Researcher: How does a nanobody grip a surface where greasy side chains lie among charged loops and exposed backbone? The target is 6-phosphogluconolactonase from Lentisphaera.

Target sequence: MHKIKKYDSFAALAEELKSSLDGLVVLSGGSTLPPLIQGFSDLGALNGKTTWTWNDERLVDYDDPDSNFGTVRELLGKDDLVPLPFADNAEMAAGYMQSVSEGDLPQAELLLLGFGDDGHIASLFPGSDALETEGEEADWLVRATASYEPKERWSWTMNALTGSKKTVVLFKGALDGAKGKIVKEVLEDPACDYPLARFLRATKGEVLICQVDA

Starting nanobody: QVQLVESGGSLVQPGGSLRLSCAASGRTLRIYLMGWFRQAPGKEREFVAAINWGLGITNYADSAKGRFTLSRDNTKNTVYLQMNSLKPDDTAVYYCAALGFDDDSSPLVISYYWGQGTQVTVSS

Predicted starting complex, target first:
């Protein structure tokens, strides 16, 4: 049973998480990550020992305000970055991201997992083919179509996400707000079939659910 | 400008081996992905193998698995493709490709880069 831990600020959350940044750290998009990364920077925790990647990316240029990479790239400084494909040259991206055996999948030391108002994670939307066709041939990444613009995405598969060693499910706001209600439904209703609920049932790693409520 | 320069293409007999190399040069390039594609006459260009630079993970097309090995030299921004057990169907122009950016650019511009190609011919 997962419990929600409340933090009064992103700086407080950054202090909690700074010792978990050794190795591969997987970011979500969304408004919660820039202030958390700033918190890591303020603590001197962005010191070149972290490899950063993203659990999804919009097919837009990296300087587009909708790019998950572009939004935080400068905050991450000189750390190693592994952006997901963004370009209209899908040939290289698709060829690279094809079939990797489970033993070759990247494994997050830390997954910083946001979620949407419909319970989606990464770009694995309720009812989408990307969510329902995970497994045999889409071991790391899958093309996904979002329910809103920008529609075309690359996303980690559920299989790859659930292989993470430690996951922080992160949201901002009150427990009776939109995000808090989704988390409570995911935790309290065994019939809940949101992608976040599916992830929490399948992951074998450590899970923390972190609320920032300023 | 970043330039990708391939070498090692040759005529070989079926069952033979070749080693291709590709070096990124010019200005400072930070590589995210680097690898090989090929194009036979009258066919679409197809993926052969690539490496994710930050993770060190390699992927291979089904046609290459078990016969080709991709490796890299981080100090030179170079990849190598060792091709064994070559077949006539492997005859193609082999192109090096990379995804990355010039570390000195402002604003940051992430681009795909392609080499000019090197010919591999497998003929008895």

Modeller: It has to cover the nonpolar patches without stranding polar groups away from water. Every structure and every verdict on binding here is computed, not measured. Numbering runs sequentially along each chain, with no antibody scheme.

Researcher: The first design makes L99->D and L108->G in CDR3. The binder's L99 grazes target F86 and M92, and its L108 grazes target R73.

Modeller: The pair is predicted to be severely damaging, and no reliable pose emerges. A charge beside nonpolar residues and a more flexible loop could each be responsible. The start remains the incumbent, the best design so far.

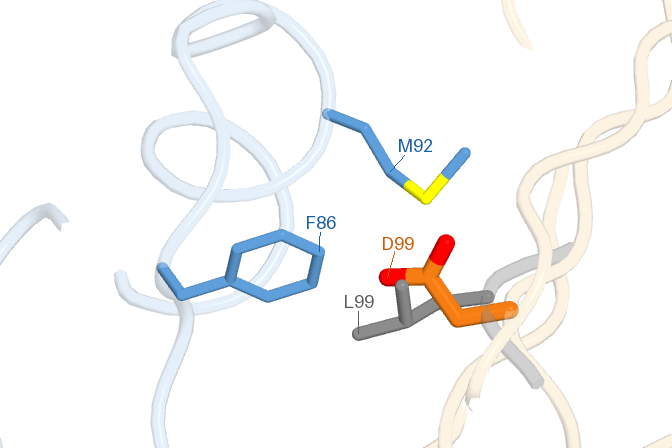
L99->D overlaid on the earlier pose near F86 and M92, with the old side chain gray, the new one orange and target residues blue. Dashes in these pictures mark polar contacts in a single prediction; some don't hold up in repeat predictions, and the text doesn't count them.

Researcher: What about L55->M with L108->Q? In CDR2, L55 rests against target L24, V82, P106 and W140, while L108 skims R73.

Modeller: That is expected to be a weaker binder, with an uncertain placement. Methionine may suit the hydrophobic patch less than branched leucine does, but the glutamine could equally be at fault.

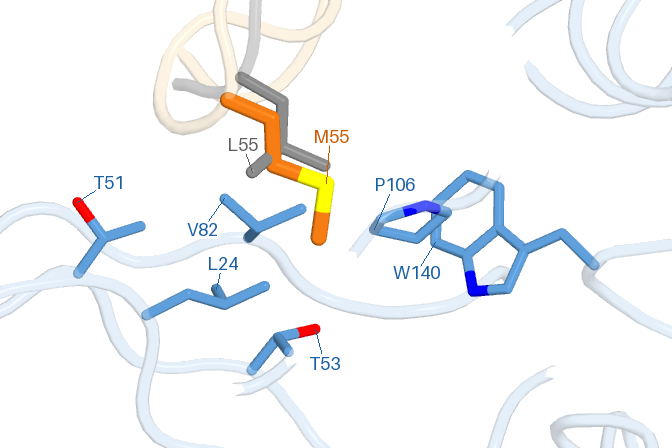
L55->M near target L24, V82, P106 and W140.

Researcher: And W53->F? This CDR2 tryptophan has no persistent contact with the target.

Modeller: It is predicted to be tolerated, about level with the incumbent, and is not carried forward. Phenylalanine makes no lasting contact either.

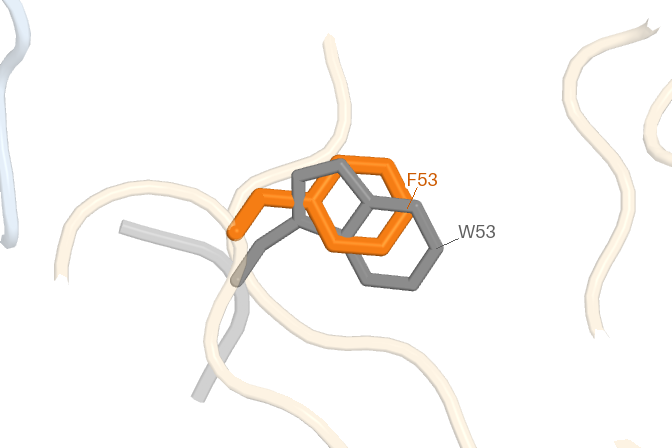
W53->F, with no target residue close enough to draw.

Researcher: Take L55->Q alone, replacing the leucine that lies against target L24, V82, P106 and W140.

Modeller: A much weaker binder is expected, with no dependable pose. The likely cost is burying a polar amide among hydrophobic side chains that offer it few hydrogen-bond partners.

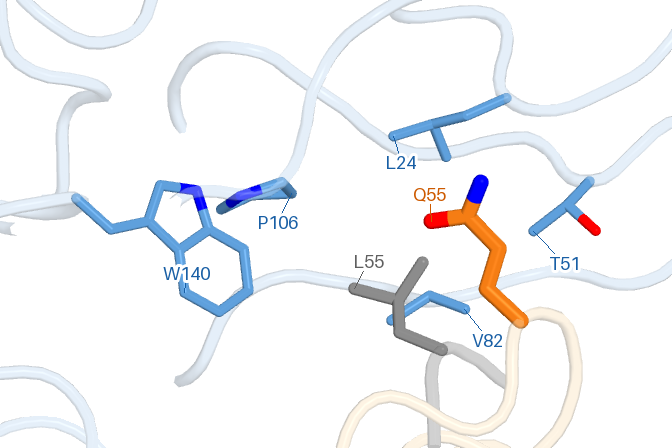
L55->Q near target L24, V82, P106 and W140.

Researcher: Next come G54->I and T58->I in CDR2. G54 just brushes target T51 and V82, and T58 has no stable contact.

Modeller: This design is expected to be a much stronger binder and becomes the incumbent. I54 nestles against target T51, D80 and V82, while I58 grazes D104. In CDR3, L99 settles onto target M92 and F101 onto F69 and L81, although binder D103 loses its salt bridge to K78, among other losses. Filling the space beside glycine plausibly helps, but neither substitution is isolated.

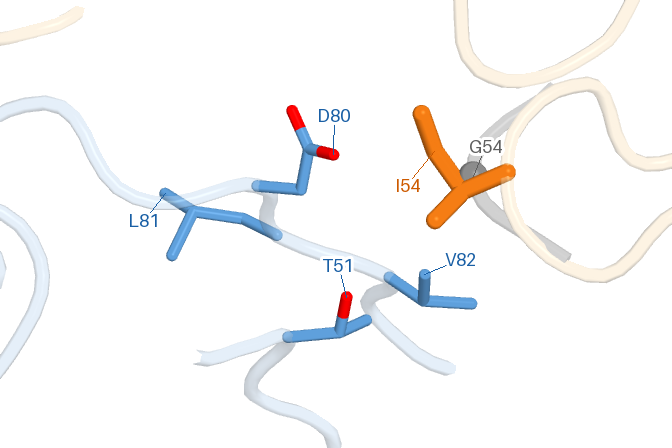
G54->I near target T51, D80, L81 and V82.

Researcher: What does R30->N do? This CDR1 arginine hydrogen-bonds to the backbone of target D79.

Modeller: The substitution is predicted to be highly damaging. Asparagine holds no steady contact, probably because it is too short. CDR3 also loses contacts with target M92 and E74, so the arginine may steady the wider interface.

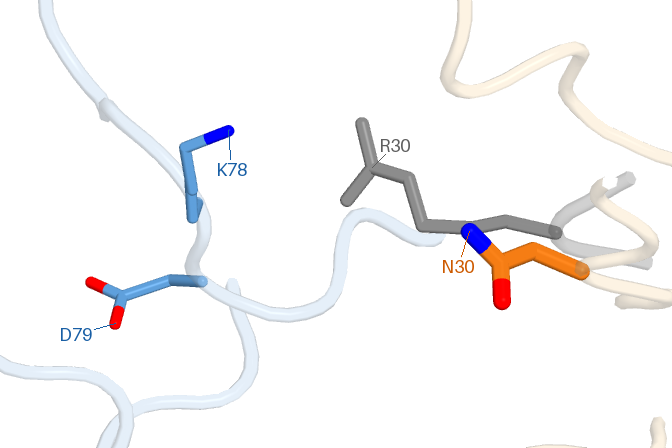
R30->N near target K78 and D79.

Researcher: Now W53->F is applied to the incumbent carrying I54 and I58. The tryptophan still has no regular target partner.

Modeller: Here it is predicted to be advantageous, giving a new incumbent. F53 also stays off the target, and binder I110 loses a backbone hydrogen bond to Y62, so contacts don't explain the gain. Its effect seems to depend on the surrounding sequence.

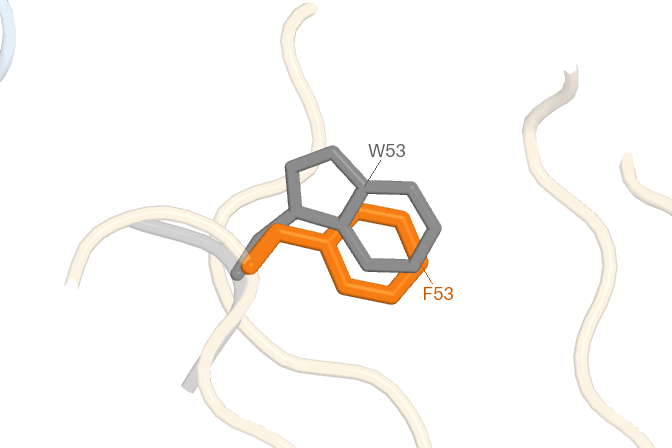
W53->F, with no target residue within drawing range.

Researcher: How about I110->M? In CDR3, I110 sits among target Y62, F69, P83 and F86.

Modeller: The design is expected to be a far weaker binder and has no trustworthy pose. This largely aromatic pocket may need a compact, branched side chain, which long, flexible methionine cannot imitate.

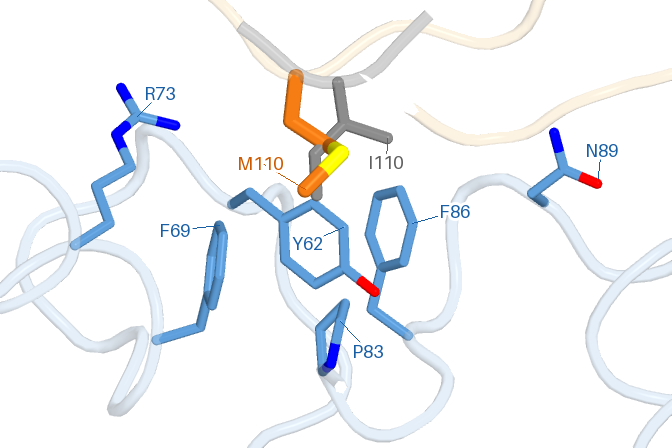
I110->M near target Y62, F69, P83 and F86.

Researcher: Consider P107->A with V109->P, also in CDR3. P107 leans on target R73 and E74, and V109 on Y62.

Modeller: Together they are predicted to be very damaging. P109 still meets Y62, A107 forms a backbone hydrogen bond to R73, and binder R30 gains a salt bridge to D80. However, L108 loses its backbone bond to R73. Moving the proline may reshape the loop.

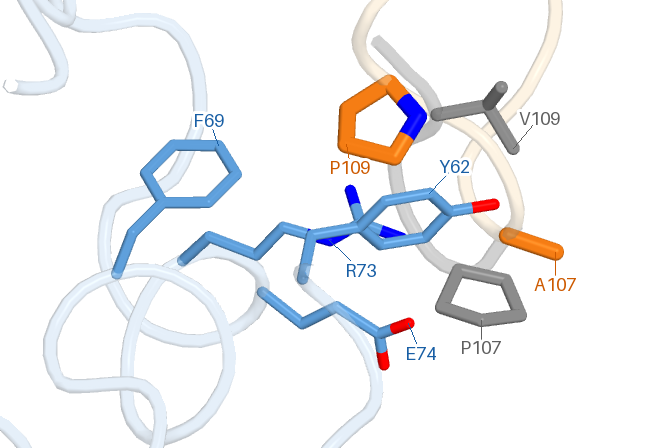
P107->A and V109->P near target Y62, R73 and E74.

Researcher: And P107->A by itself, changing only the proline against target R73 and E74?

Modeller: This too is expected to be a much weaker binder. Alanine only grazes R73, and binder L99 lets go of N89. The ring probably supplies both a contact surface and stiffness along this target helix.

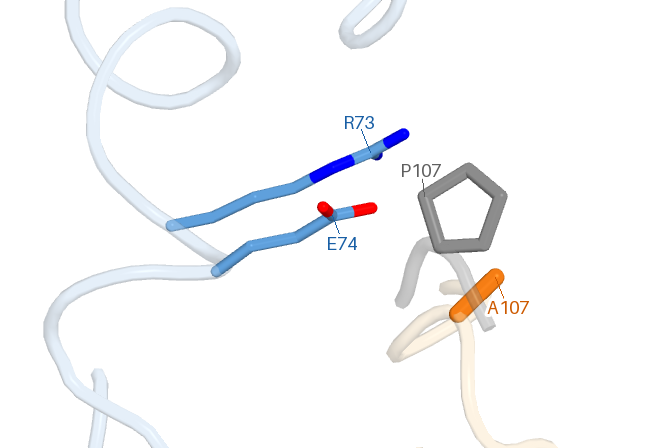
P107->A near target R73 and E74.

Researcher: Another design pairs R30->G with Y113->H. R30 now hydrogen-bonds to the backbone of target G77 and D79, while Y113 in CDR3 lightly touches M92.

Modeller: The combination is predicted to be strongly damaging. Neither new residue keeps a steady contact, and binder L99 and W114 part from N89 and E91, respectively. Losing arginine's reach would fit the asparagine result, though histidine may contribute.

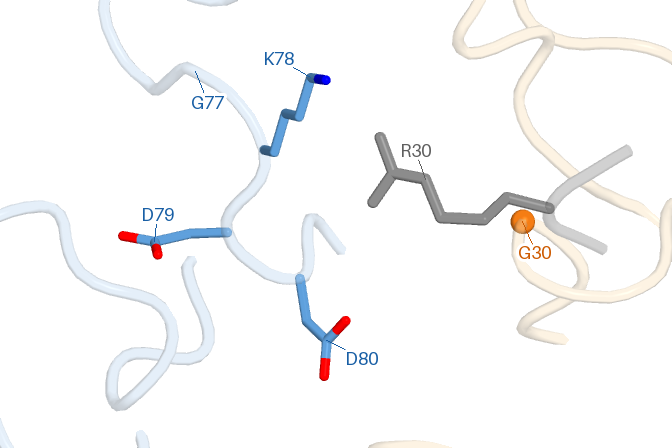
R30->G near target G77, K78, D79 and D80.

Researcher: What of R30->M with I54->L? R30 bonds to that same target backbone, and I54 lies against T51, D80 and V82.

Modeller: A far weaker binder is expected, without a credible pose. Methionine is long but cannot donate arginine's hydrogen bonds. That could suffice, so leucine's own effect stays unknown.

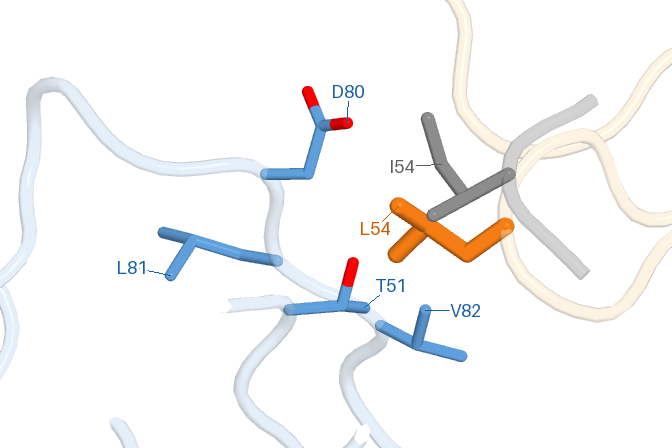
I54->L overlaid on the earlier pose near target T51, D80, L81 and V82.

Researcher: Then Y32->N with I54->K? Y32 in CDR1 covers target P83, and I54 contacts T51, D80 and V82.

Modeller: These are predicted to be severely damaging. N32 hydrogen-bonds to the backbone of L81, and K54 forms a salt bridge with D80 while still touching V82. But they no longer cover P83 and T51, and binder I57 and L99 lose packing too. The new polar bonds apparently cannot repay the lost surface, though the blame cannot be divided.

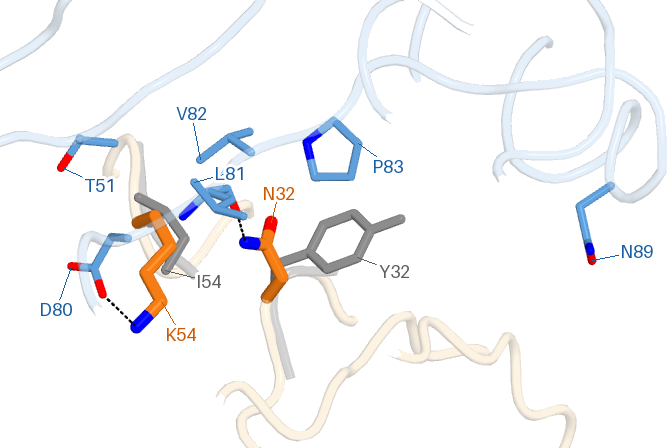
I54->K and Y32->N near target T51, D80, L81, V82 and P83.

Researcher: What happens with L108->F? The backbone of L108 hydrogen-bonds to target R73 and E74.

Modeller: It is expected to be a weaker binder. Phenylalanine merely brushes Y62, R73 and G77, and those bonds disappear. Its bulk may displace the main chain from the helix.

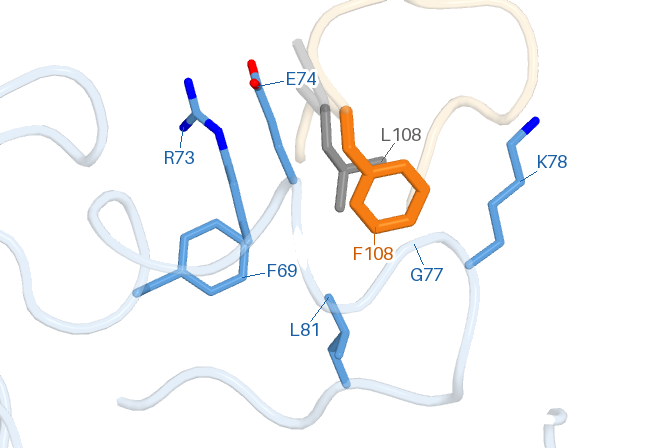
L108->F near target R73, E74 and G77.

Researcher: Take G56->S with I58->P in CDR2. G56 grazes target E102. I58 rests on E102 and makes backbone-to-backbone hydrogen bonds with S101 and E102.

Modeller: The pair is predicted to be highly damaging. Neither new residue holds the target, and binder I57 leaves V100, despite new contacts nearby with Y96. Proline lacks an amide hydrogen and could disrupt the backbone pairing, while serine may restrict the turn.

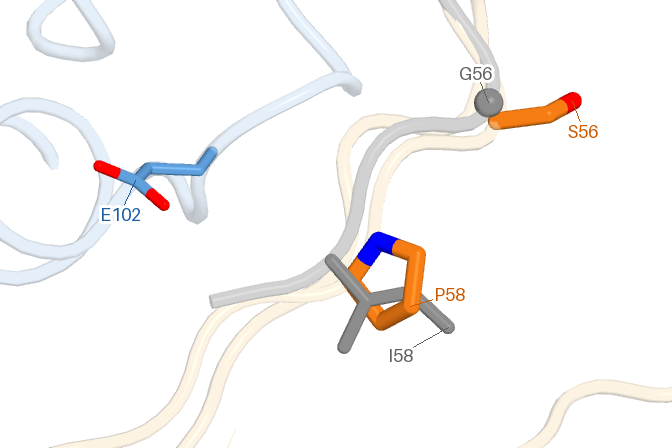
I58->P and G56->S near target E102.

Researcher: And L33->G with I58->T? L33 in CDR1 presses on target Y96, and I58 pairs with the S101 and E102 backbone.

Modeller: That is expected to be a much weaker binder, and its pose is unresolved. Glycine would leave a gap beside Y96, and threonine undoes part of the earlier favorable pair. Either could matter.

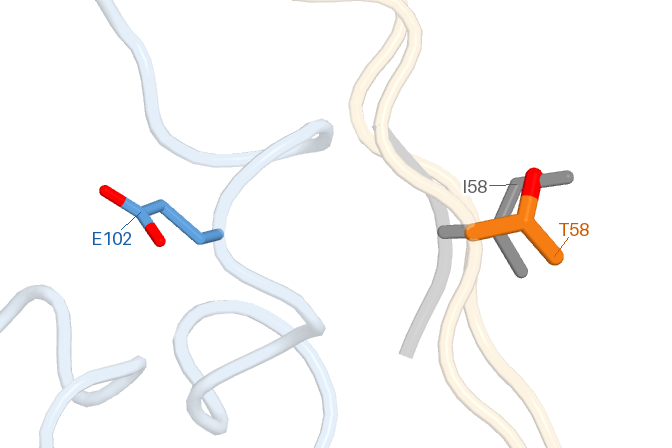
I58->T near target E102.

Researcher: Which design comes out best overall?

Modeller: The incumbent carrying W53->F, G54->I and T58->I. It is expected to be a much stronger binder than the start, and its interface is modelled with confidence.

Final sequence: QVQLVESGGSLVQPGGSLRLSCAASGRTLRIYLMGWFRQAPGKEREFVAAINFILGIINYADSAKGRFTLSRDNTKNTVYLQMNSLKPDDTAVYYCAALGFDDDSSPLVISYYWGQGTQVTVSS

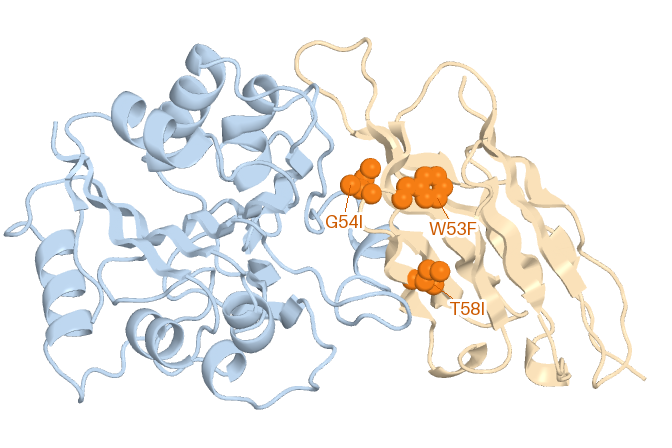
The whole final complex, with the target pale blue, the binder pale orange and side chains that differ from the start as orange spheres.

Researcher: So what does this target want from a binder?

Modeller: The predictions favor branched hydrophobic side chains, notably binder L55 against target L24, V82, P106 and W140, and binder I110 among Y62, F69, P83 and F86. They favor I54 and I58 as a pair, one covering target T51 and V82, the other lying along the S101 and E102 backbone. With that pair present, phenylalanine is preferred at binder position 53.

At the polar edges, they favor binder R30, a long hydrogen-bond donor reaching the G77 and D79 backbone, and P107 with L108 to hold CDR3 against R73 and E74. Binder Y32, L33 and L99 cover target P83, Y96 and M92, respectively, though their individual importance is less certain.

The predictions argue against a polar side chain at binder position 55, methionine at 110, an aromatic ring at 108, shortening R30, removing the proline at 107, and trading close packing for a new salt bridge or hydrogen bond.